The binder covers a patch made mostly of β-strands, largely near the N-terminus of its target, a Cupin 2 conserved barrel domain-containing protein from Actinomycetes. This surface mixes arginines and acidic residues with a tryptophan and several aliphatic side chains.

Target sequence: MDARRVRRWSVVLQPGEALDYVAADWADTLVVVTRGELELECRSGRRARFAAGAVLAPAAIPVRRLLNPGPEPLMLSAVARRPHR

Starting binder, a nanobody of 126 residues: QVQLQESGGGLVQPGSSLRLSCAASGFTFSDYGMHWVRQAPGKGPEWVSIINGRSLLINYATSVKGRFSISRDNPSKTLYLQMNSLRPEDSAVYYCARAKKRTILYIGDLDGIDYRGQGTQVTVSS

In silico complex, binder last:
Amino acid sequence: MDARRVRRWSVVLQPGEALDYVAADWADTLVVVTRGELELECRSGRRARFAAGAVLAPAAIPVRRLLNPGPEPLMLSAVARRPHR
Amino acid sequence: QVQLQESGGGLVQPGSSLRLSCAASGFTFSDYGMHWVRQAPGKGPEWVSIINGRSLLINYATSVKGRFSISRDNPSKTLYLQMNSLRPEDSAVYYCARAKKRTILYIGDLDGIDYRGQGTQVTVSS
Repeated sequence: MDARRVRRWSVVLQPGEALDYVAADWADTLVVVTRGELELECRSGRRARFAAGAVLAPAAIPVRRLLNPGPEPLMLSAVARRPHR
Repeated sequence: QVQLQESGGGLVQPGSSLRLSCAASGFTFSDYGMHWVRQAPGKGPEWVSIINGRSLLINYATSVKGRFSISRDNPSKTLYLQMNSLRPEDSAVYYCARAKKRTILYIGDLDGIDYRGQGTQVTVSS
């Protein structure tokens, strides 16, 4: 795979930390929860949780924030086409 | 004022080891991921390695994996690169660099860096 056409990144959130969702950062992105538990807070206020091993496309969901509700570090691995920032 | 100062470079023979250090100041060191980047003469910069603020995420370029080891000591605000089994193609100026974002760590991507130091020269003679 040509790394210049695909961007890889990771997110690490400590217990109780949150990350505001910025659509440009997550466009065309596939995310795997590699450790811990991810909670997505939707723009409606609804929340969903995803355990380690879950695979999601955040752009398909009206996400407002990503949160770590659990007692251990949350780790996400992400792959996207090289987006315009 | 963010400051990053690399040291530990030098002239060595193939197969040798070197340990690079980077002293950081002007920001909360433990909150930021850190990178090593290198640039050989006449070439563009090449990403080498990343470590997150709490040493939970570590990754390497394939060209150095298994030979180089990144680490950090947050109390002393120091980033390290242990370079073993050095080869002539490792010759470059090595830069310590700070991740642009605190929680999103781009792997293999120089656009994820906001500050770097002045560099330390590593020369591996053939």

All structures and binding outcomes here come from computation, and none from experiment. Residues are numbered sequentially along each chain, without an antibody numbering scheme.

At the start, CDR3 runs along a target strand, with backbone hydrogen bonds from binder Leu105 to target Ser10 and from binder Ile107 to target Arg8. CDR2 rests against target Ser10, Gln14 and Pro73. Each step makes substitutions in the parent, the best binder so far, and is compared with it.

## Step 1: position 102

Changing Arg102 to Pro in CDR3 gives a design predicted to bind much more weakly. The arginine has no lasting contact with the target, and the variant cannot be placed reliably, so contacts do not explain the loss. Proline may restrict the shape of the loop.

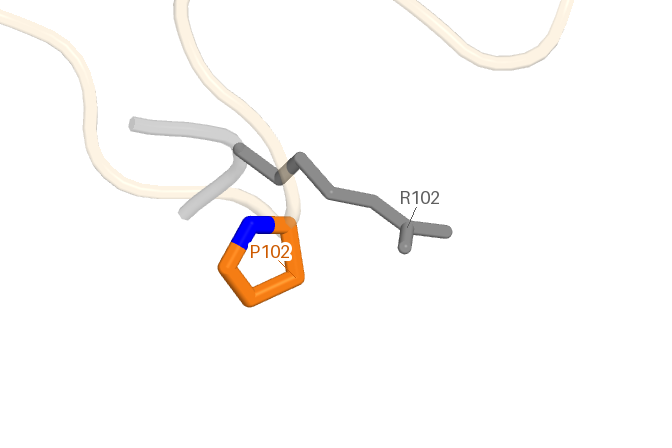
Arg102 to Pro, with the old side chain gray and the new one orange; target residues, blue in close-ups, are too distant to be drawn here. Dashes in these pictures mark polar contacts in a single prediction; the discussion ignores those that don't recur across predictions.

## Step 2: positions 107 and 112

With Ile107 to Val and Gly112 to Ser, both in CDR3, the nanobody is predicted to bind far more weakly. Ile107 lies against target Arg8 and Trp9, while Gly112 has no regular partner. The variant has no dependable binding geometry, and the cause could be the shorter side chain, the loss of glycine's flexibility, or both.

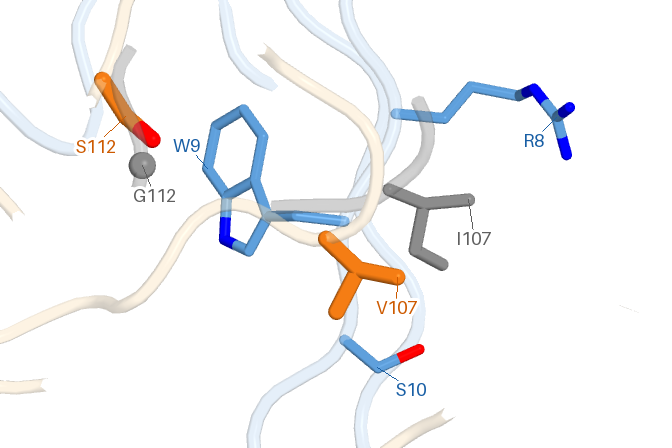
Ile107 to Val and Gly112 to Ser, with target Arg8, Trp9 and Ser10.

## Step 3: position 105

Leu105 to Thr, in CDR3, makes predicted binding much weaker. The leucine bonds to target Ser10 through backbone atoms that threonine also has, yet the variant's placement is uncertain. The side chain evidently matters in a way that this bond does not explain.

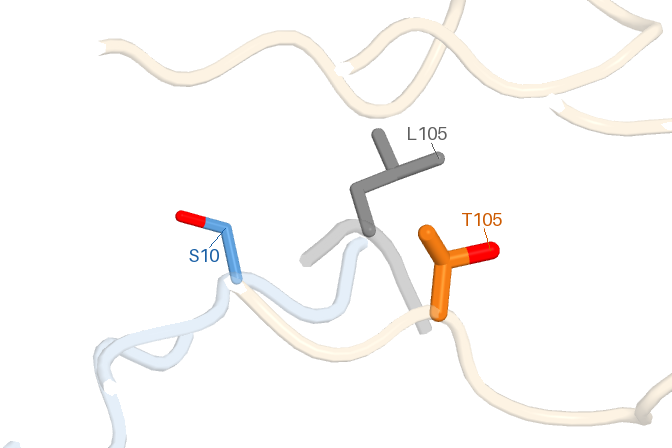
Leu105 to Thr beside target Ser10.

## Step 4: positions 103 and 109

The CDR3 pair Thr103 to Met and Asp109 to Trp is predicted to bind much more weakly. In the parent, Thr103 touches target Leu13 and Asp109 forms a salt bridge with target Arg7. Tryptophan cannot supply that charge, but with no trustworthy model of the complex and two substitutions together, the cause stays open.

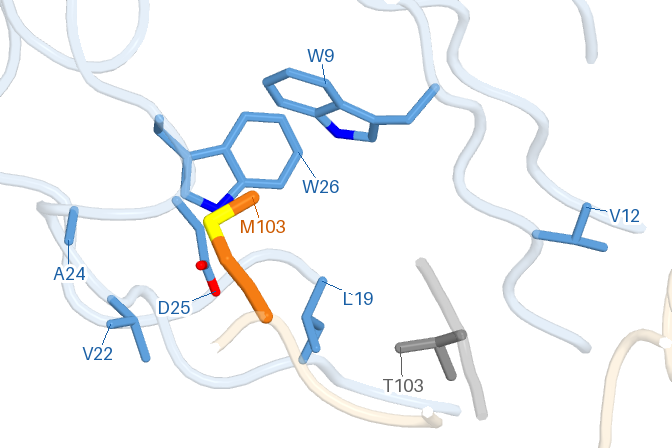
Thr103 to Met laid onto the parent's pose, with target residues including Trp9, Val12 and Leu19.

## Step 5: positions 56 and 109

Leu56 to Trp in CDR2, together with Asp109 to Glu, weakens predicted binding greatly. Leu56 sits against target Pro73 in the parent, and the variant finds no convincing fit. Glutamate keeps the negative charge, so its extra length or the bulk of tryptophan may be responsible.

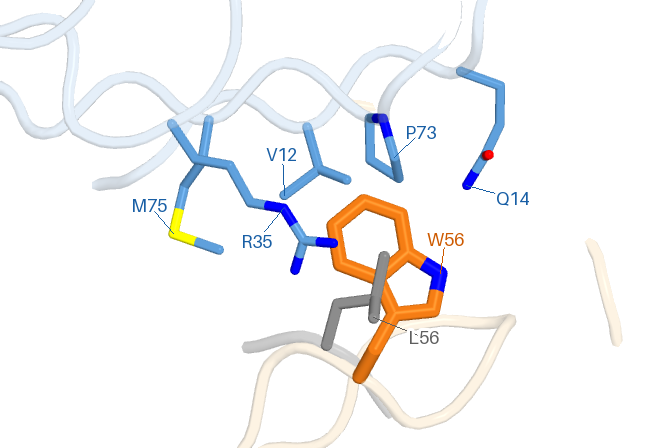
Leu56 to Trp among target Val12, Gln14, Arg35, Pro73 and Met75.

## Step 6: position 106

After Tyr106 to Arg in CDR3, the design is predicted to bind far more weakly. The tyrosine rests against target Arg7 and Trp9, both suitable neighbours for an aromatic ring. The new contacts are unresolved, but a positive charge beside target Arg7 is plausibly repelled.

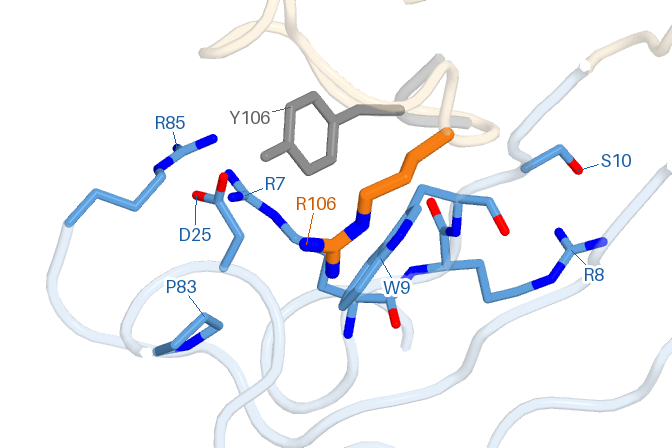
Tyr106 to Arg laid onto the parent's pose, with target residues including Arg7, Arg8 and Trp9.

## Step 7: position 103

The Thr103 to Tyr variant is predicted to bind more tightly. Tyrosine keeps the contact with target Leu13, reaches target Glu17 and adds a backbone hydrogen bond with target Val12, which probably extends the pairing of CDR3 with the strand.

There are apparent costs: binder Leu57 eases away from target Ser10, binder Ile107 loses its backbone bond to target Arg8, and binder Asp31 approaches the like charge of target Glu17. Tyr103 is carried forward in the new parent.

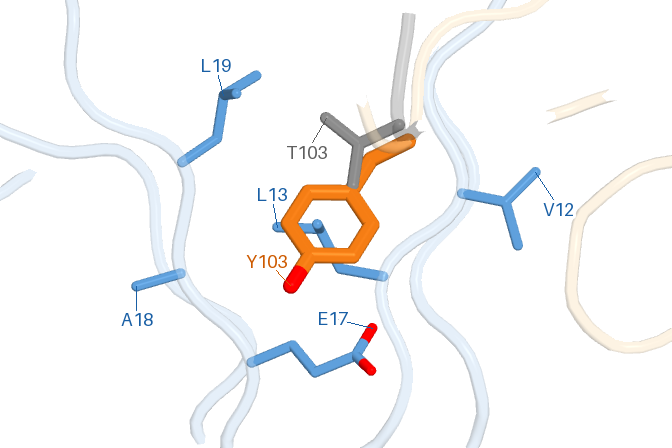
Thr103 to Tyr with target Val12, Leu13, Glu17, Ala18 and Leu19.

## Step 8: positions 57 and 105

Combining Leu57 to Glu in CDR2 with Leu105 to His gives much weaker predicted binding. In the parent, Leu57 only grazes target Ser10 and Val12, and Leu105 pairs with the backbone of that serine. No reliable complex emerges, and the two effects cannot be separated.

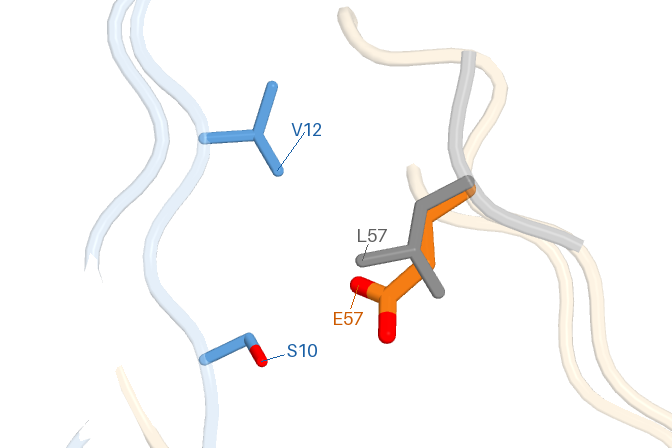
Leu57 to Glu laid onto the parent's pose, near target Ser10 and Val12.

## Step 9: position 103

With Tyr103 to Arg, the binder is predicted to bind much more weakly. The tyrosine bonds to the backbone of target Val12 and lies against target Leu13 and Glu17. Arginine could in principle pair with the glutamate, but the variant has no well-defined placement, suggesting that charge is a poor replacement for nonpolar contact here.

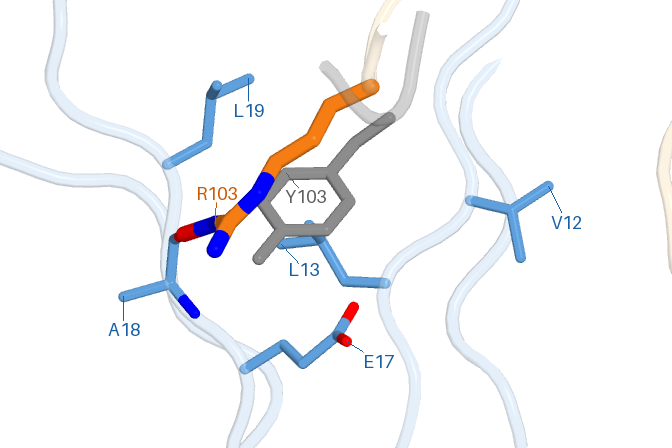
Tyr103 to Arg with target Val12, Leu13, Glu17, Ala18 and Leu19.

## Step 10: positions 56 and 103

Leu56 to Tyr plus Tyr103 to Val is predicted to bind far more weakly. The pair alters both the CDR2 contact with target Pro73 and the CDR3 contact with target Val12, Leu13 and Glu17. The variant's arrangement is too uncertain to interpret, and this step alone implicates neither substitution specifically.

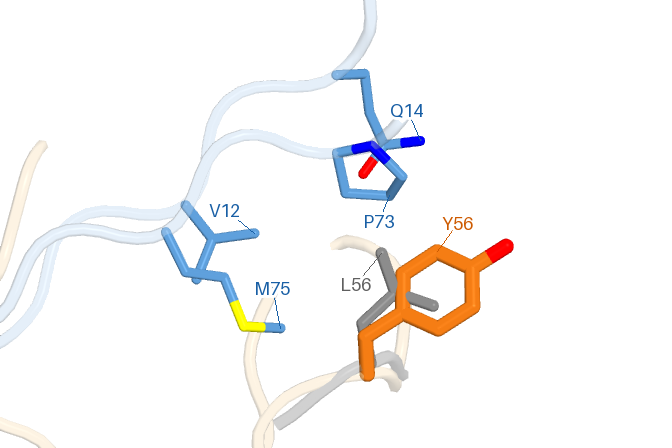
Leu56 to Tyr laid onto the parent's pose, with target Val12, Gln14, Pro73 and Met75.

## Step 11: position 101

Changing Lys101 to His in CDR3 yields a design predicted to bind more tightly. The lysine's salt bridge with target Asp25 disappears, and histidine takes no regular partner, so the benefit seems indirect.

Binder Ile107 regains its backbone bond and packing with target Arg8, binder Leu57 returns to target Ser10, and binder Asp31 no longer sits close to target Glu17. Releasing the salt bridge may let the loop settle along the strand. The parent now carries His101 and Tyr103.

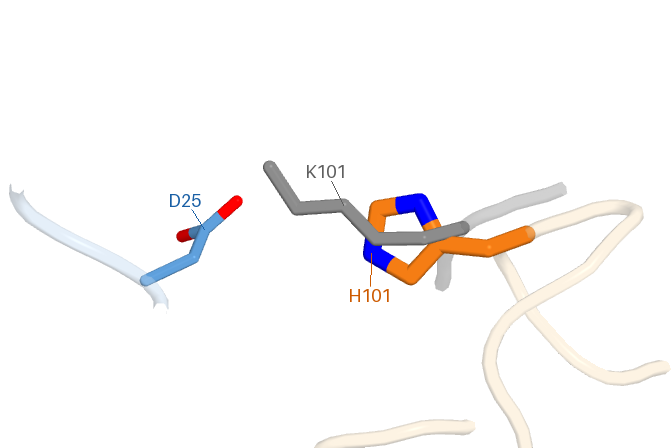
Lys101 to His with target Asp25.

## Step 12: position 109

Asp109 to Trp, now on its own, is predicted to make the nanobody bind much more weakly. In this parent the aspartate forms salt bridges with target Arg7 and Arg82. Tryptophan instead leans on target Arg7 and Trp9 and hydrogen bonds to the backbone of target Arg8.

Binder Ile107 loses its own bond to that backbone, and binder Leu57 leaves target Ser10 and Met75. The added aromatic surface apparently cannot repay the lost charge pairing and the disturbed contacts.

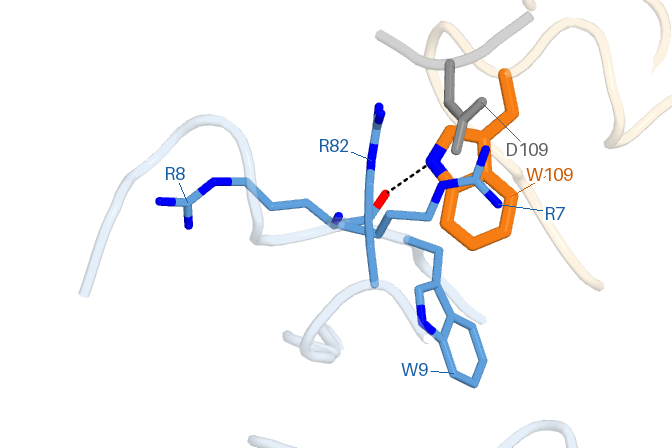
Asp109 to Trp with target Arg7, Arg8, Trp9 and Arg82.

## Step 13: positions 103 and 104

A variant with Tyr103 to Arg and Ile104 to Tyr is predicted to bind more weakly. Arg103 forms a salt bridge with target Glu17, bonds to the backbone of target Ala18 and still touches target Leu19, but gives up target Val12 and Leu13.

Next along CDR3, Tyr104 keeps target Trp9 and exchanges target Leu19 for Val11, Asp25 and Trp26, hydrogen bonding to the last two. The new polar contacts seem worth less than the strand pairing and nonpolar fit they replace.

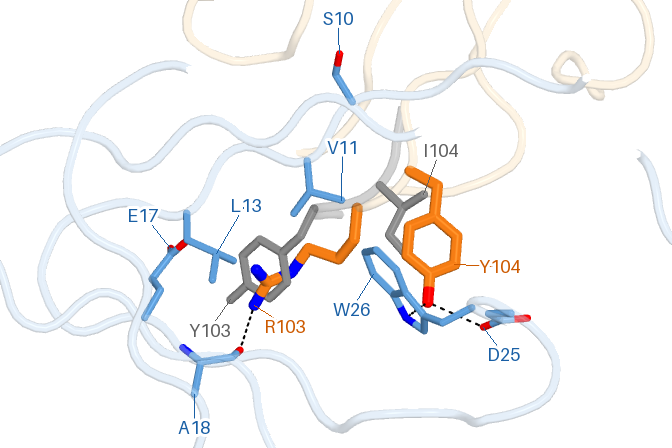
Tyr103 to Arg and Ile104 to Tyr, with target residues including Glu17, Ala18, Asp25 and Trp26.

## Step 14: position 56

Leu56 to Asn leads to much weaker predicted binding. Leucine lies against target Pro73, whereas asparagine meets target Met75, which binder Leu57 stops touching. A polar amide is probably a poorer partner for this nonpolar patch.

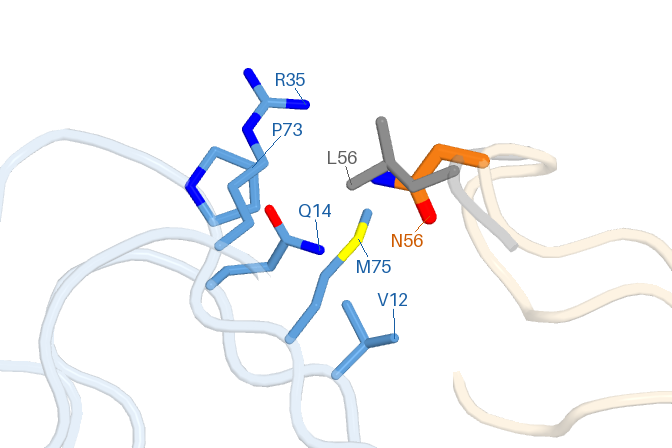
Leu56 to Asn among target Val12, Gln14, Arg35, Pro73 and Met75.

## Step 15: positions 52 and 105

With Asn52 to Asp in CDR2 and Leu105 to His, the design is predicted to bind more tightly. Asp52 sits against target Val12, which the asparagine only brushes. His105 keeps the backbone bond to target Ser10 and also reaches that valine.

Closer enclosure of target Val12 may explain the gain, though neither substitution can be credited alone. His105 also appears in step 8, so its surroundings seem to matter. Both substitutions join the parent.

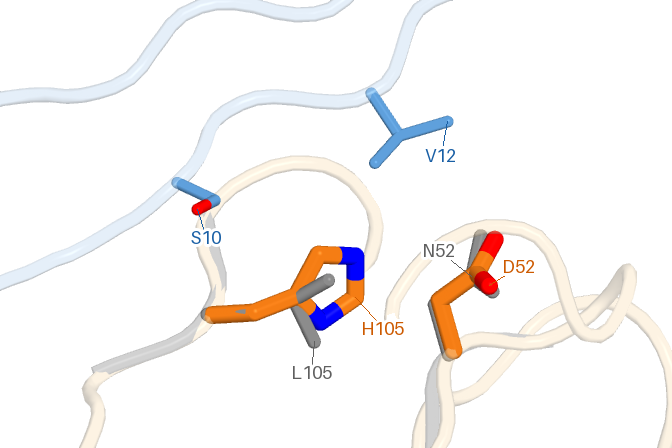
Leu105 to His and Asn52 to Asp, with target Ser10 and Val12.

## Step 16: position 104

The Ile104 to Leu variant is predicted to bind more weakly. Isoleucine spans target Trp9 and Leu19, while leucine holds only the tryptophan, and binder His105 loses target Val12. The two side chains are isomers, which points to branching as the relevant difference.

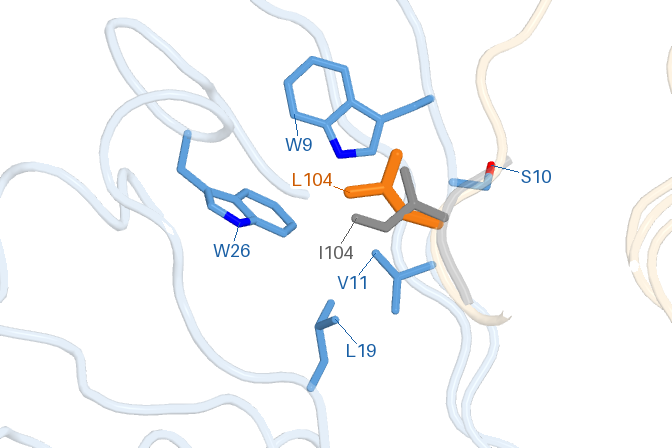
Ile104 to Leu with target Trp9, Ser10, Val11, Leu19 and Trp26.

## Step 17: positions 57 and 104

Pairing Leu57 to Glu with Ile104 to Leu weakens predicted binding. Glu57 keeps target Ser10 and adds target Met75, while Leu104 touches target Trp9, Val11 and Trp26 but misses Leu19. Target Glu17 gains a salt bridge with binder Arg54, along with a nearby like charge in binder Asp31.

Binder His105 again loses target Val12. The losses shared with step 16 suggest that Leu104 remains a liability.

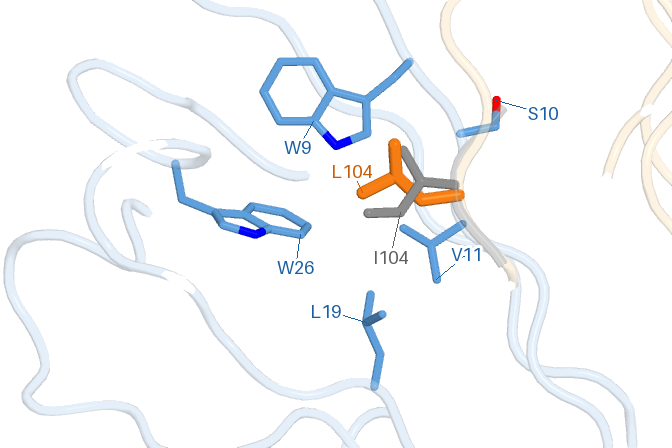
Ile104 to Leu in the double variant, with target Trp9, Ser10, Val11, Leu19 and Trp26.

## Step 18: positions 54 and 105

Arg54 to Asn in CDR2, combined with His105 to Leu, gives a design predicted to bind much more weakly. Either residue at position 54 only skims target Gln14. Leu105 retains the backbone bond to target Ser10 but lacks the histidine's contact with target Val12. This fits a useful role for His105, although removing the arginine may also contribute.

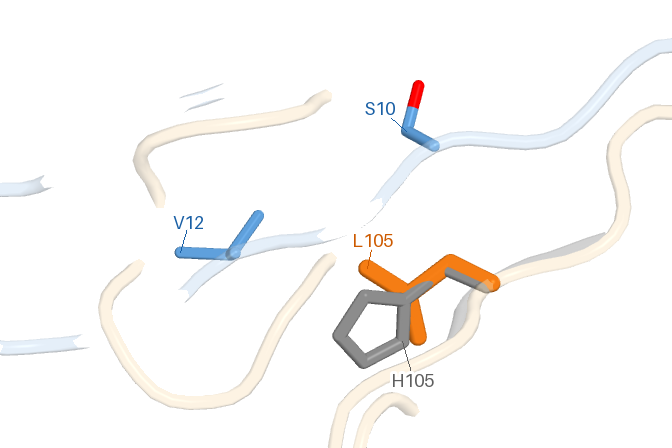
His105 to Leu beside target Ser10 and Val12.

## Step 19: position 103

With Tyr103 to Val alone, the nanobody is predicted to bind about as tightly as the parent. Valine preserves the backbone bond to target Val12 and the contacts with target Leu13 and Leu19, losing only target Glu17.

The aromatic ring therefore looks dispensable. This casts suspicion on Tyr56 in step 10, although the parent there is different. Tyr103 stays.

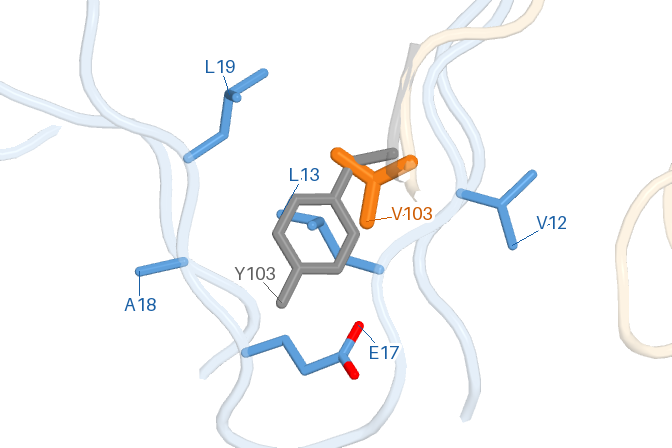
Tyr103 to Val with target Val12, Leu13, Glu17, Ala18 and Leu19.

## The resulting design

The best design is the one from step 15, carrying Asn52 to Asp, Lys101 to His, Thr103 to Tyr and Leu105 to His. It is predicted to bind much more tightly than the starting nanobody, and its interface is modelled with confidence.

Final sequence: QVQLQESGGGLVQPGSSLRLSCAASGFTFSDYGMHWVRQAPGKGPEWVSIIDGRSLLINYATSVKGRFSISRDNPSKTLYLQMNSLRPEDSAVYYCARAKHRYIHYIGDLDGIDYRGQGTQVTVSS

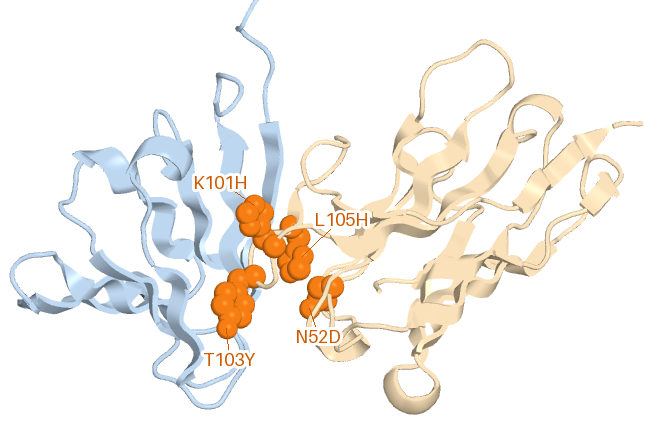
The whole final complex, with the target pale blue, the binder pale orange and the side chains that differ from the start as orange spheres.

## What this target wants

The predictions favor a CDR3 that pairs with the target strand, with backbone bonds from binder positions 103, 105 and 107 to target Val12, Ser10 and Arg8, respectively. Position 103 suits tyrosine or valine against target Leu13 and Leu19, and position 104 suits isoleucine spanning target Trp9 and Leu19. Binder His105 and Asp52 are favored as a pair around target Val12. Binder Tyr106 and Ile107 supply aromatic and aliphatic cover from target Arg7 to Trp9.

Around this core, the favored design keeps binder Leu56 on target Pro73 and Met75, binder Leu57 on target Ser10, and the acidic binder residues Asp109 and Asp111 paired with target Arg7. Position 101 fares better as histidine than as a salt-bridging lysine.

The predictions argue against proline at binder position 102, arginine at 103 or 106, leucine at 104, threonine at 105, asparagine at 56 and tryptophan at 109. Large aromatics at 56 and valine at 107 are suspect, though seen only alongside other substitutions. New side-chain contacts tend not to improve predicted binding when they come at the net expense of strand pairing or the nonpolar fit beside it.